# Mutations in a nanobody directed at a YdhG-like domain-containing protein

The target is a bacterial YdhG-like domain-containing protein.

Target sequence: MPGWKRQIGQRIDAIVTRVCPDVQKAVKWNTPLYGKEDGRFFAMYCYRNYVQLTFLRGTSLTPVPPVSSKMEGTRYVHIRENDVLDEALIADWIVQASRLPGVKL

Starting nanobody, numbered sequentially along the chain: EVQLVESGGGLVQPGGSLTLSCAASGFTFSITSMAWYRQAPGKKRELVAFISSDGVTVYMDSVKGRFTISRDNAKNSVYLQMNSLRAEDTAVYYCAAVDSRKRRTSWGQGTLVTVSS

The predicted pose of the binder on its target:
């Protein structure tokens, strides 16, 4: 994993952990998954050219994350190497997502 | 139109304290998450503290225990109490709001905090 993707991943993981100190973390399908007892709410995946943040109930968030998915309810954020990371917006999305019903995967 | 006006910056000695204030208008404050960012010369802007509309807080590690973010929905204001200030805290501090219509964070003009002997 290139260093810029690892740094982004570490920053986002830290935000999730601060928002949800009791978050349950797992790796399935080479994908870090974040959840609670009723299911998952957030995931990250490293693609060649971007990091994908996955909000499993993303259509219920305000604002709705920008990238659509074929999975109903799911929205993505794509972070590329030279993007300015909007940590306040990401933190706000994670707060909201952690309060929605989880998704069993 | 979102307007964010920071105040309370200034010169303070190491170990001192300051309170930053941010007056907000042009949006529904009570349902909006707020944050403080800072930017030191030659460095990237970084999140200092975040507070959700219902009071969940997040702090960067270097300020945890020294800084406290708070909000007053009746006054449409957000605050940053800064204690035990260090030279490394010297920066322009920006108030920020998550703007749902623009899918981005909106910024104020900033207030300068200088920590120096």
């Amino acid at each position: 994993m290139p260093g810029w993707k690892r740094q982004i991943g570490q920053r986002i993981d830290a935000i999730v952990t601060r928002v949800c100190p009791d978050v349950q973390k797992a790796v399935k399908w080479n994908t870090p998954l974040y959840g609670k007892e009723d299911g998952r709410f957030f995931a990250m995946y490293c693609y060649r050219n971007y990091v994908q943040l996955t909000f499993l109930r993303g259509t219920s968030l305000t604002p709705v994350p920008p990238v659509s998915s074929k999975m109903e309810g799911t929205r993505y954020v794509h972070i590329r190497e030279n993007d300015v990371l909007d940590e306040a917006l990401i933190a706000d999305w994670i707060v909201q997502a952690s309060r929605l019903p989880g998704v069993k995967l | 139109e979102v307007q964010l006006v920071e105040s309370g910056g200034g010169l303070v000695q190491p170990g001192g304290s300051l309170t930053l204030s941010c007056a907000a208008s042009g949006f529904t404050f009570s349902i909006t998450s707020m944050a403080w960012y800072r930017q030191a010369p030659g460095k990237k802007r970084e999140l200092v503290a975040f507070i959700s509309s219902d009071g969940v807080t997040v702090y960067m590690d270097s300020v945890k225990g020294r800084f406290t973010i708070s909000r007053d929905n009746a006054k449409n204001s957000v605050y940053l109490q800064m204690n035990s200030l260090r030279a490394e805290d010297t920066a322009v501090y920006y108030c920020a709001a998550v703007d749902s219509r623009k899918r981005r964070t909106s910024w104020g003009q900033g207030t300068l905090v200088t920590v120096s002997s």

All structures here are model-generated, and the binding effects are predicted from them rather than measured.

## Design 1: Thr32Val/Ser100Val

Thr32Val/Ser100Val in the binder leaves predicted binding essentially as it is. Position 32, in CDR1, has no lasting contact with the target as either residue. In CDR3, Ser100 only grazes the target's loop residues Thr62 and Pro63, whereas valine rests against them. This closer fit brings no evident benefit, so the starting sequence remains the template, the best design so far and the basis of the next.

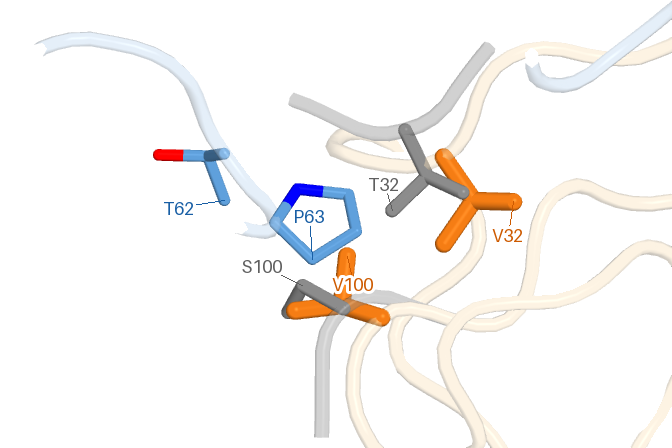
Ser100Val and Thr32Val with target Thr62 and Pro63, showing old side chains in gray, new ones in orange and target residues in blue. In every panel, a dashed line is a polar contact in that particular model; the discussion ignores those that don't recur across predictions.

## Design 2: Val56Leu/Arg104Ile

Benchmarked against the template, the Val56Leu/Arg104Ile variant ranks far lower for predicted binding. In the template, CDR2 Val56 lightly touches target Val95 and Arg99, and CDR3 Arg104 brushes target Asp86 and Leu89. The variant cannot be placed reliably on the target. Leucine may fit poorly, or a positive charge near target Asp86 may matter, but the effects cannot be separated. Neither mutation is kept.

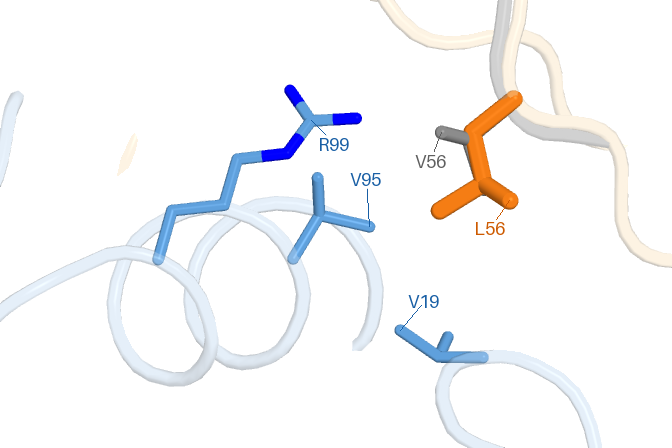
Val56Leu, with the variant laid onto the template's pose, beside target Val19, Val95 and Arg99.

## Design 3: Ser100Arg

When Ser100Arg is applied, binding is predicted to strengthen. Where serine hardly reached target Thr62 and Pro63, arginine lies along both and forms a salt bridge with Asp92 on a target helix. Elsewhere, binder Arg103 no longer sits near the like-charged target Arg75. Since valine reached the same loop without evident gain, the salt bridge is the likelier source of the improvement. This design becomes the template.

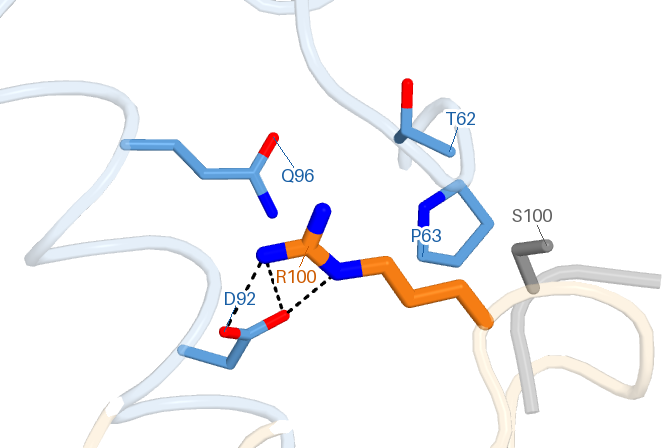
Ser100Arg with target Thr62, Pro63, Asp92 and Gln96.

## Design 4: Val98Trp

Adding Val98Trp to the binder is expected to make binding much weaker. Val98, in CDR3, nestles against the target's helical residues Ala88, Leu89 and Asp92. With tryptophan, no dependable model of the complex emerges. The large indole ring probably cannot fit a space suited to valine, and the template keeps Val98.

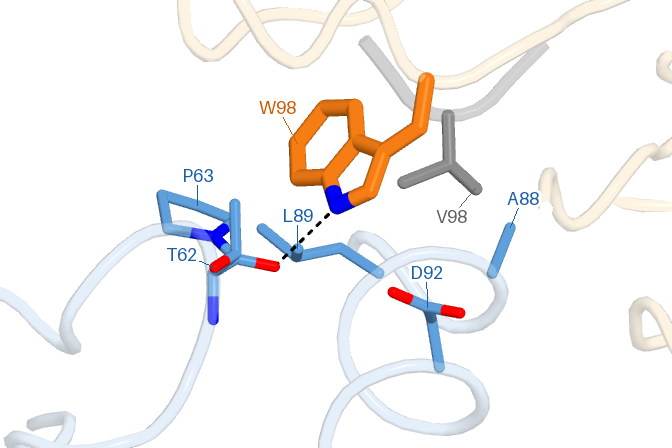
Val98Trp with target Thr62, Pro63, Ala88, Leu89 and Asp92.

## Design 5: Phe50Gln

The Phe50Gln variant loses much of its predicted affinity. Phe50, in CDR2, covers target Ala88, Ala91, Asp92 and Val95, a largely nonpolar stretch of one helix face. The variant's position on the target is uncertain, so its contacts cannot be described. A flexible, polar amide is presumably a poor substitute for a broad hydrophobic ring, and phenylalanine stays.

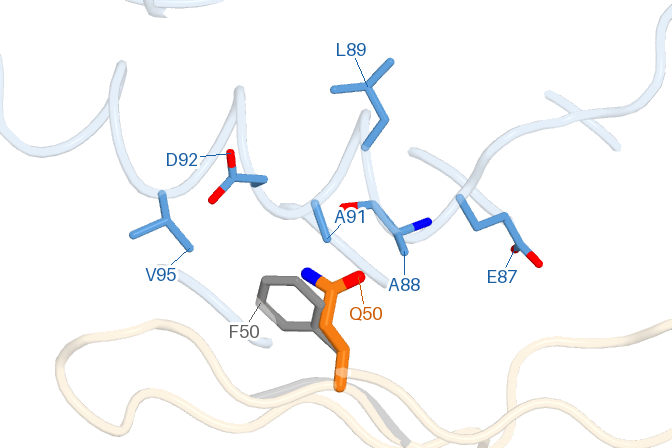
Phe50Gln, superimposed on the template's pose, with target Glu87, Ala88, Leu89, Ala91, Asp92 and Val95.

## Design 6: Thr57Ile/Arg103Gly

Thr57Ile/Arg103Gly in the binder strengthens predicted binding. Position 57, in CDR2, only skims target Arg18 before and after. In CDR3, Arg103 leans on target Pro63, Pro66 and Trp93 and hydrogen-bonds to the backbone of target Val64, while glycine makes only faint contact with target Pro63 and Leu89. These lost contacts do not explain the gain, and neither mutation can be credited alone. Both enter the template.

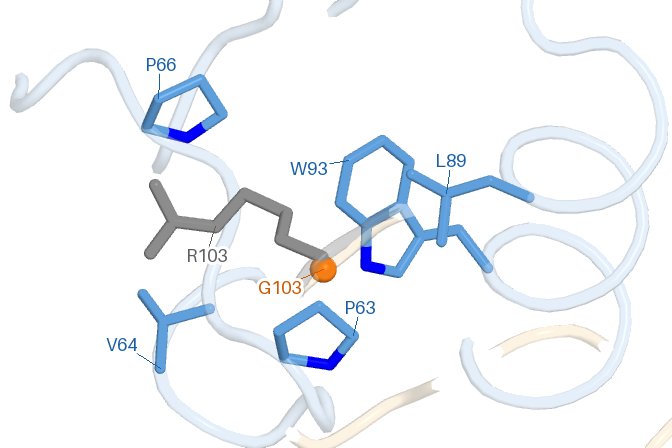
Arg103Gly with target Pro63, Val64, Pro66, Leu89 and Trp93.

## Design 7: Ser33Thr

Compared with the template, the Ser33Thr variant ranks lower for predicted binding. At this CDR1 position, both residues sit against target Asp92 and hydrogen-bond to it. Binder Leu47 gains a backbone hydrogen bond to target Glu87, but binder Ser52 loses its contact with target Val95. The extra methyl group may crowd a tight site and shift its neighbours. Serine is retained.

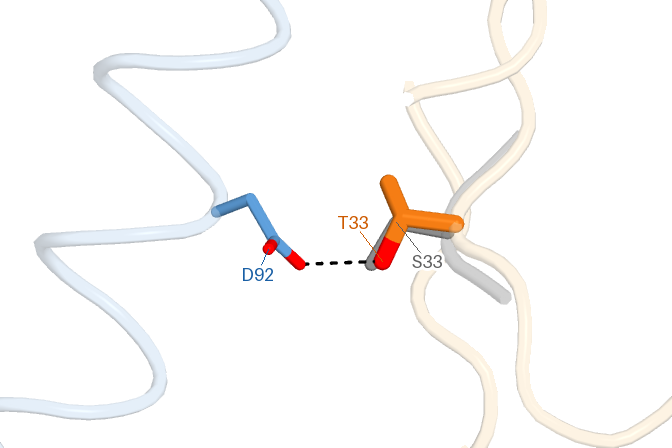
Ser33Thr beside target Asp92.

## Design 8: Tyr59Arg

When Tyr59Arg is applied, modelled binding weakens sharply. Tyrosine and arginine alike make only marginal contact with target Arg18 from this CDR2 position, so packing does not account for the loss. Repulsion is plausible, because the mutation brings a positive charge near a target arginine, and charges interact without touching. The template is unchanged.

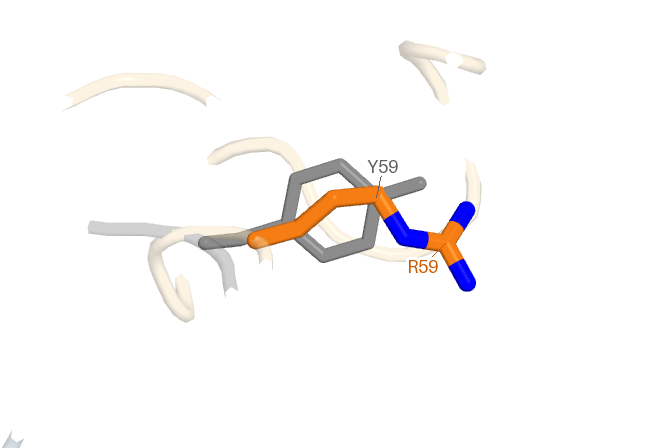
Tyr59Arg, with no target residue close enough to be drawn.

## Design 9: Ser33Asn/Arg100Tyr

Adding Ser33Asn/Arg100Tyr is predicted to make binding far weaker. Both original residues engage target Asp92, Ser33 through a hydrogen bond and Arg100 through a salt bridge. Binder Arg100 also lies against target Thr62, Pro63 and Gln96 and hydrogen-bonds to the Thr62 backbone. The variant finds no convincing orientation. Tyrosine cannot supply the charge and asparagine may be too large, so either could be responsible, and both are discarded.

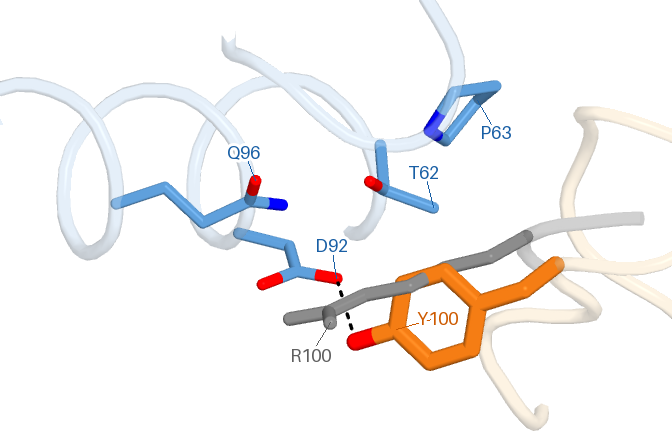
Arg100Tyr with target Thr62, Pro63, Asp92 and Gln96.

## Design 10: Ser33His/Tyr59Trp

The Ser33His/Tyr59Trp variant suffers a large loss of predicted affinity. In the template, Ser33 is hydrogen-bonded closely against target Asp92, whereas Tyr59 merely brushes target Arg18. No reliable complex is obtained for the variant. Crowding by histidine would agree with the threonine result at position 33, although tryptophan may also contribute. Neither is carried forward.

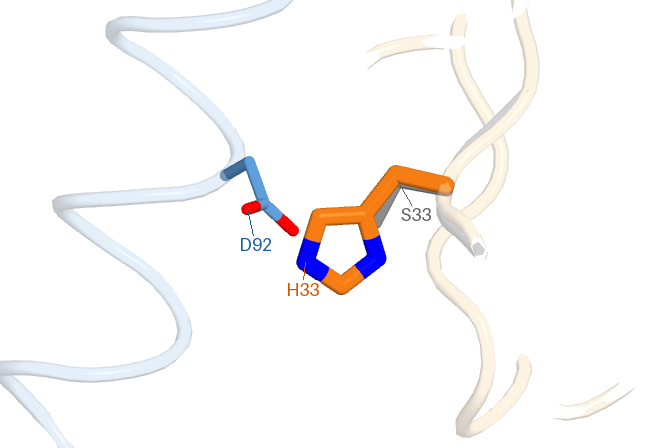
Ser33His, with the variant overlaid on the template's pose, beside target Asp92.

## Design 11: Phe50Val/Thr105Ile

Phe50Val/Thr105Ile in the binder greatly weakens computed binding. Valine keeps the phenylalanine's contact with target Ala88 but falls short of Ala91, Asp92 and Val95. In CDR3, Thr105 hydrogen-bonds to target Asp86 through both backbone and side chain, while isoleucine simply rests against target Asp86 and Ala88. Hydrophobic coverage and polar anchoring are lost together, so their shares are unknown. The template stands.

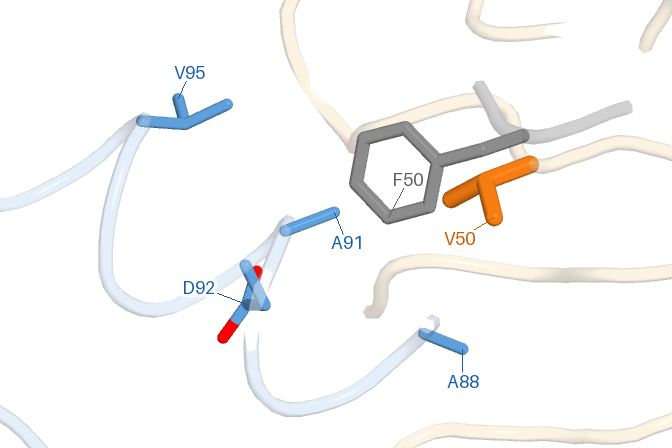
Phe50Val with target Ala88, Ala91, Asp92 and Val95.

## Design 12: Phe50Leu

Set against the template, the Phe50Leu variant ranks far lower for predicted binding. Like valine, leucine reaches only Ala88 of the target patch that phenylalanine covers, and binder Ser52 also parts from target Val95. This single mutation suggests that hydrophobicity alone is insufficient and that the helix face needs the breadth of the ring. Phe50 is kept.

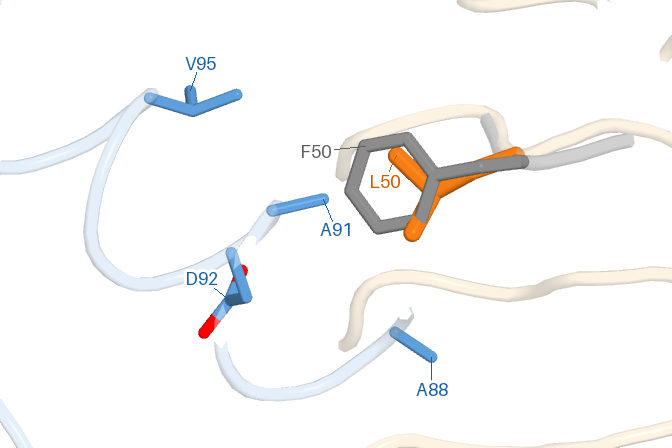
Phe50Leu with target Ala88, Ala91, Asp92 and Val95.

## Design 13: Ser52Met

When Ser52Met is applied, binding is expected to persist about unchanged. Either residue at this CDR2 position touches target Val95. Binder Leu47 gains a backbone hydrogen bond to target Glu87, and binder Val58 and Met60 reach target Val19 and Ala14, respectively. Meanwhile, binder Ser33, Phe50 and Val56 lose their respective packing against target Asp92, Val95 and Val19. The changes appear to cancel, and methionine is not adopted.

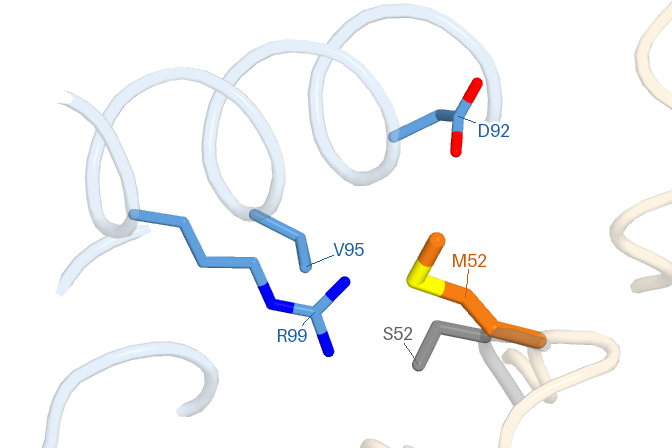
Ser52Met with target Asp92, Val95 and Arg99.

## Design 14: Val56Ile

Adding Val56Ile makes no appreciable difference to predicted binding. In the current template, Val56 sits against target Val19 and Val95, and isoleucine does the same. Both branched side chains seem to suit this hydrophobic patch, with the extra carbon finding no new partner. The template keeps valine.

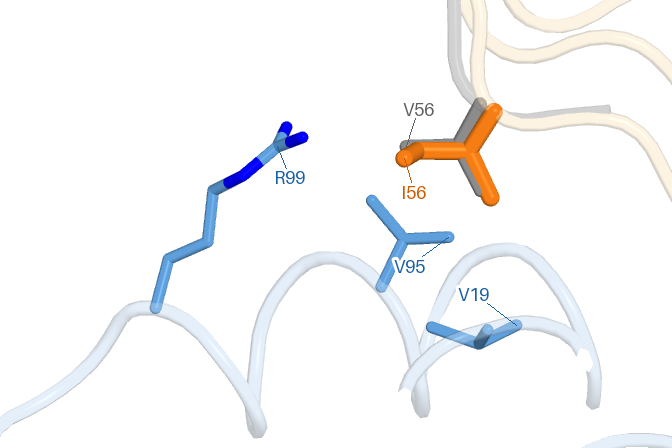
Val56Ile with target Val19, Val95 and Arg99.

## Design 15: Tyr59Phe

The Tyr59Phe variant roughly keeps its predicted affinity. Tyrosine's glancing contact with target Arg18 gives way to a hydrogen bond from the backbone of Phe59, without evident benefit. The tyrosine hydroxyl therefore appears dispensable, and this exchange, unlike arginine, leaves the local charge as it was. The template does not change.

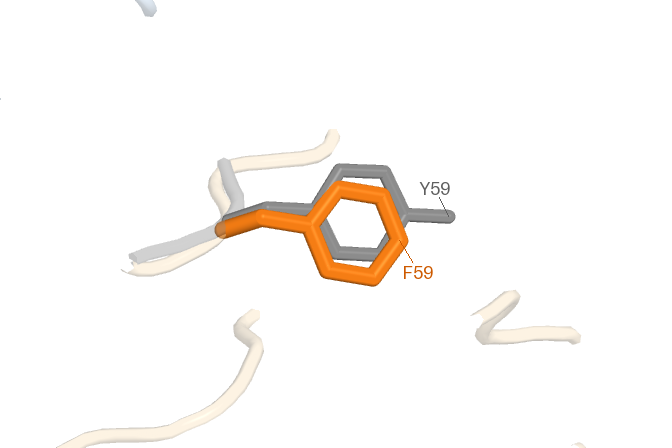
Tyr59Phe, with no target residue near enough to show.

## Design 16: Tyr59Glu

Tyr59Glu in the binder strengthens predicted binding to the target. Glutamate itself remains at the fringe of target Arg18, but the nearby framework engages more fully. Binder Glu46 forms a salt bridge with target Arg11, and the backbone of binder Leu47 hydrogen-bonds to target Arg11 and Glu87. With arginine strongly unfavourable and phenylalanine neutral here, attraction to the target's basic helix is a reasonable inference. Glu59 joins the template.

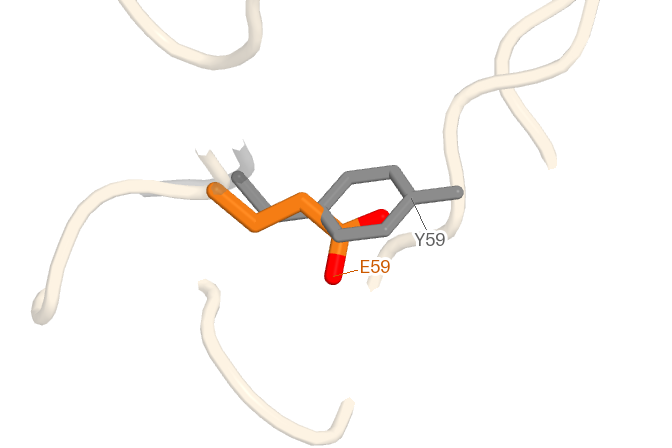
Tyr59Glu, with no target residue within drawing distance.

## Design 17: Ser33Ala

Benchmarked against the new template, the Ser33Ala variant ranks about equally for predicted binding. Alanine gives up serine's hydrogen bond to target Asp92 and sits against that residue instead. Because threonine kept the bond yet fared worse, small size seems to matter more here than the hydroxyl. Serine remains in place.

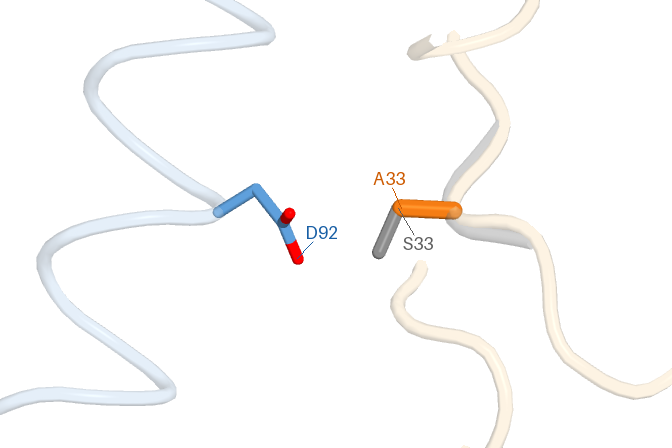
Ser33Ala beside target Asp92.

## Design 18: Ala35Ile

When Ala35Ile is applied, binding is predicted to weaken severely. Ala35, in CDR1, scarcely reaches target Ala88, whereas isoleucine presses against it. The binder's framework residue Tyr37 then loses its own packing against Ala88 and its hydrogen bonds to the backbone of target Glu87 and Ala88. The larger side chain probably wedges the helix away from this anchor, and it is not retained.

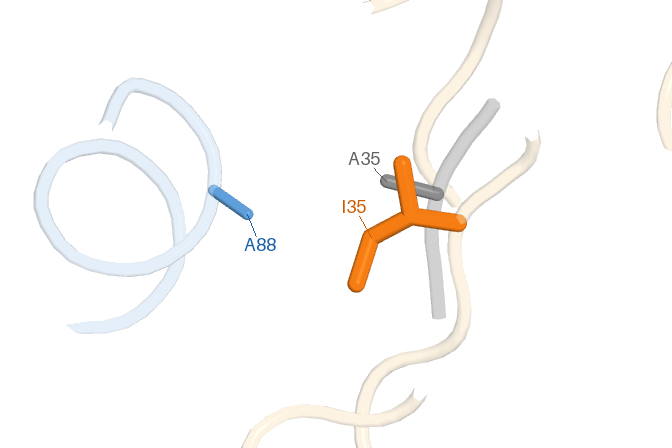
Ala35Ile beside target Ala88.

## The final design: Thr57Ile/Tyr59Glu/Ser100Arg/Arg103Gly

Design 16 is the best overall, carrying Thr57Ile/Tyr59Glu/Ser100Arg/Arg103Gly. It ranks far above the starting nanobody for predicted binding, and its interface is modelled with confidence.

Final sequence: EVQLVESGGGLVQPGGSLTLSCAASGFTFSITSMAWYRQAPGKKRELVAFISSDGVIVEMDSVKGRFTISRDNAKNSVYLQMNSLRAEDTAVYYCAAVDRRKGRTSWGQGTLVTVSS

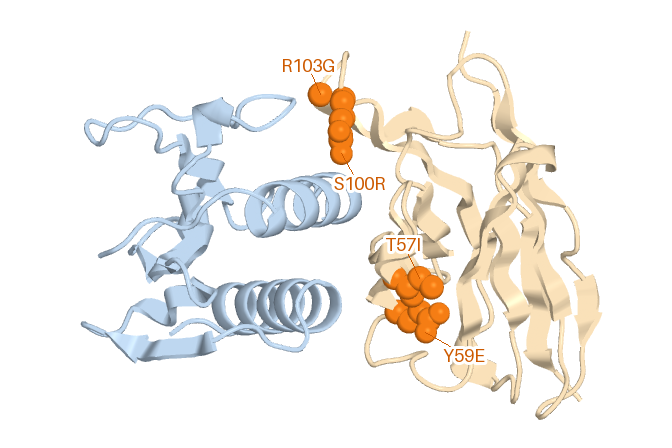
The whole final complex, with the target in pale blue, the binder in pale orange and side chains that differ from the start as orange spheres.

## What the target wants from a binder

The predictions favour a binder that closely covers the target helix from Glu87 to Arg99. On the binder, this calls for the aromatic ring of Phe50, a compact hydrophobic residue at 98, valine or isoleucine at 56, and Tyr37 within reach of the target backbone. Small residues suit the adjoining positions, with serine or alanine at 33 and alanine at 35.

Around this core, the models favour complementary charges and hydrogen bonds. Binder Arg100 pairs with target Asp92, binder Asp54 with target Arg99, and binder Thr105 with target Asp86. An acidic surface suits target Arg11 and Arg18, which form salt bridges with binder Glu46 and Asp61, respectively, while binder Glu59 lies nearby. The binder's Ile57 and Gly103 are supported only as a pair.

The predictions argue against added bulk at binder positions 33, 35 and 98, a smaller nonaromatic residue at 50, and a positive charge at 59. An extra contact is not necessarily an advantage, particularly when it displaces an existing anchor.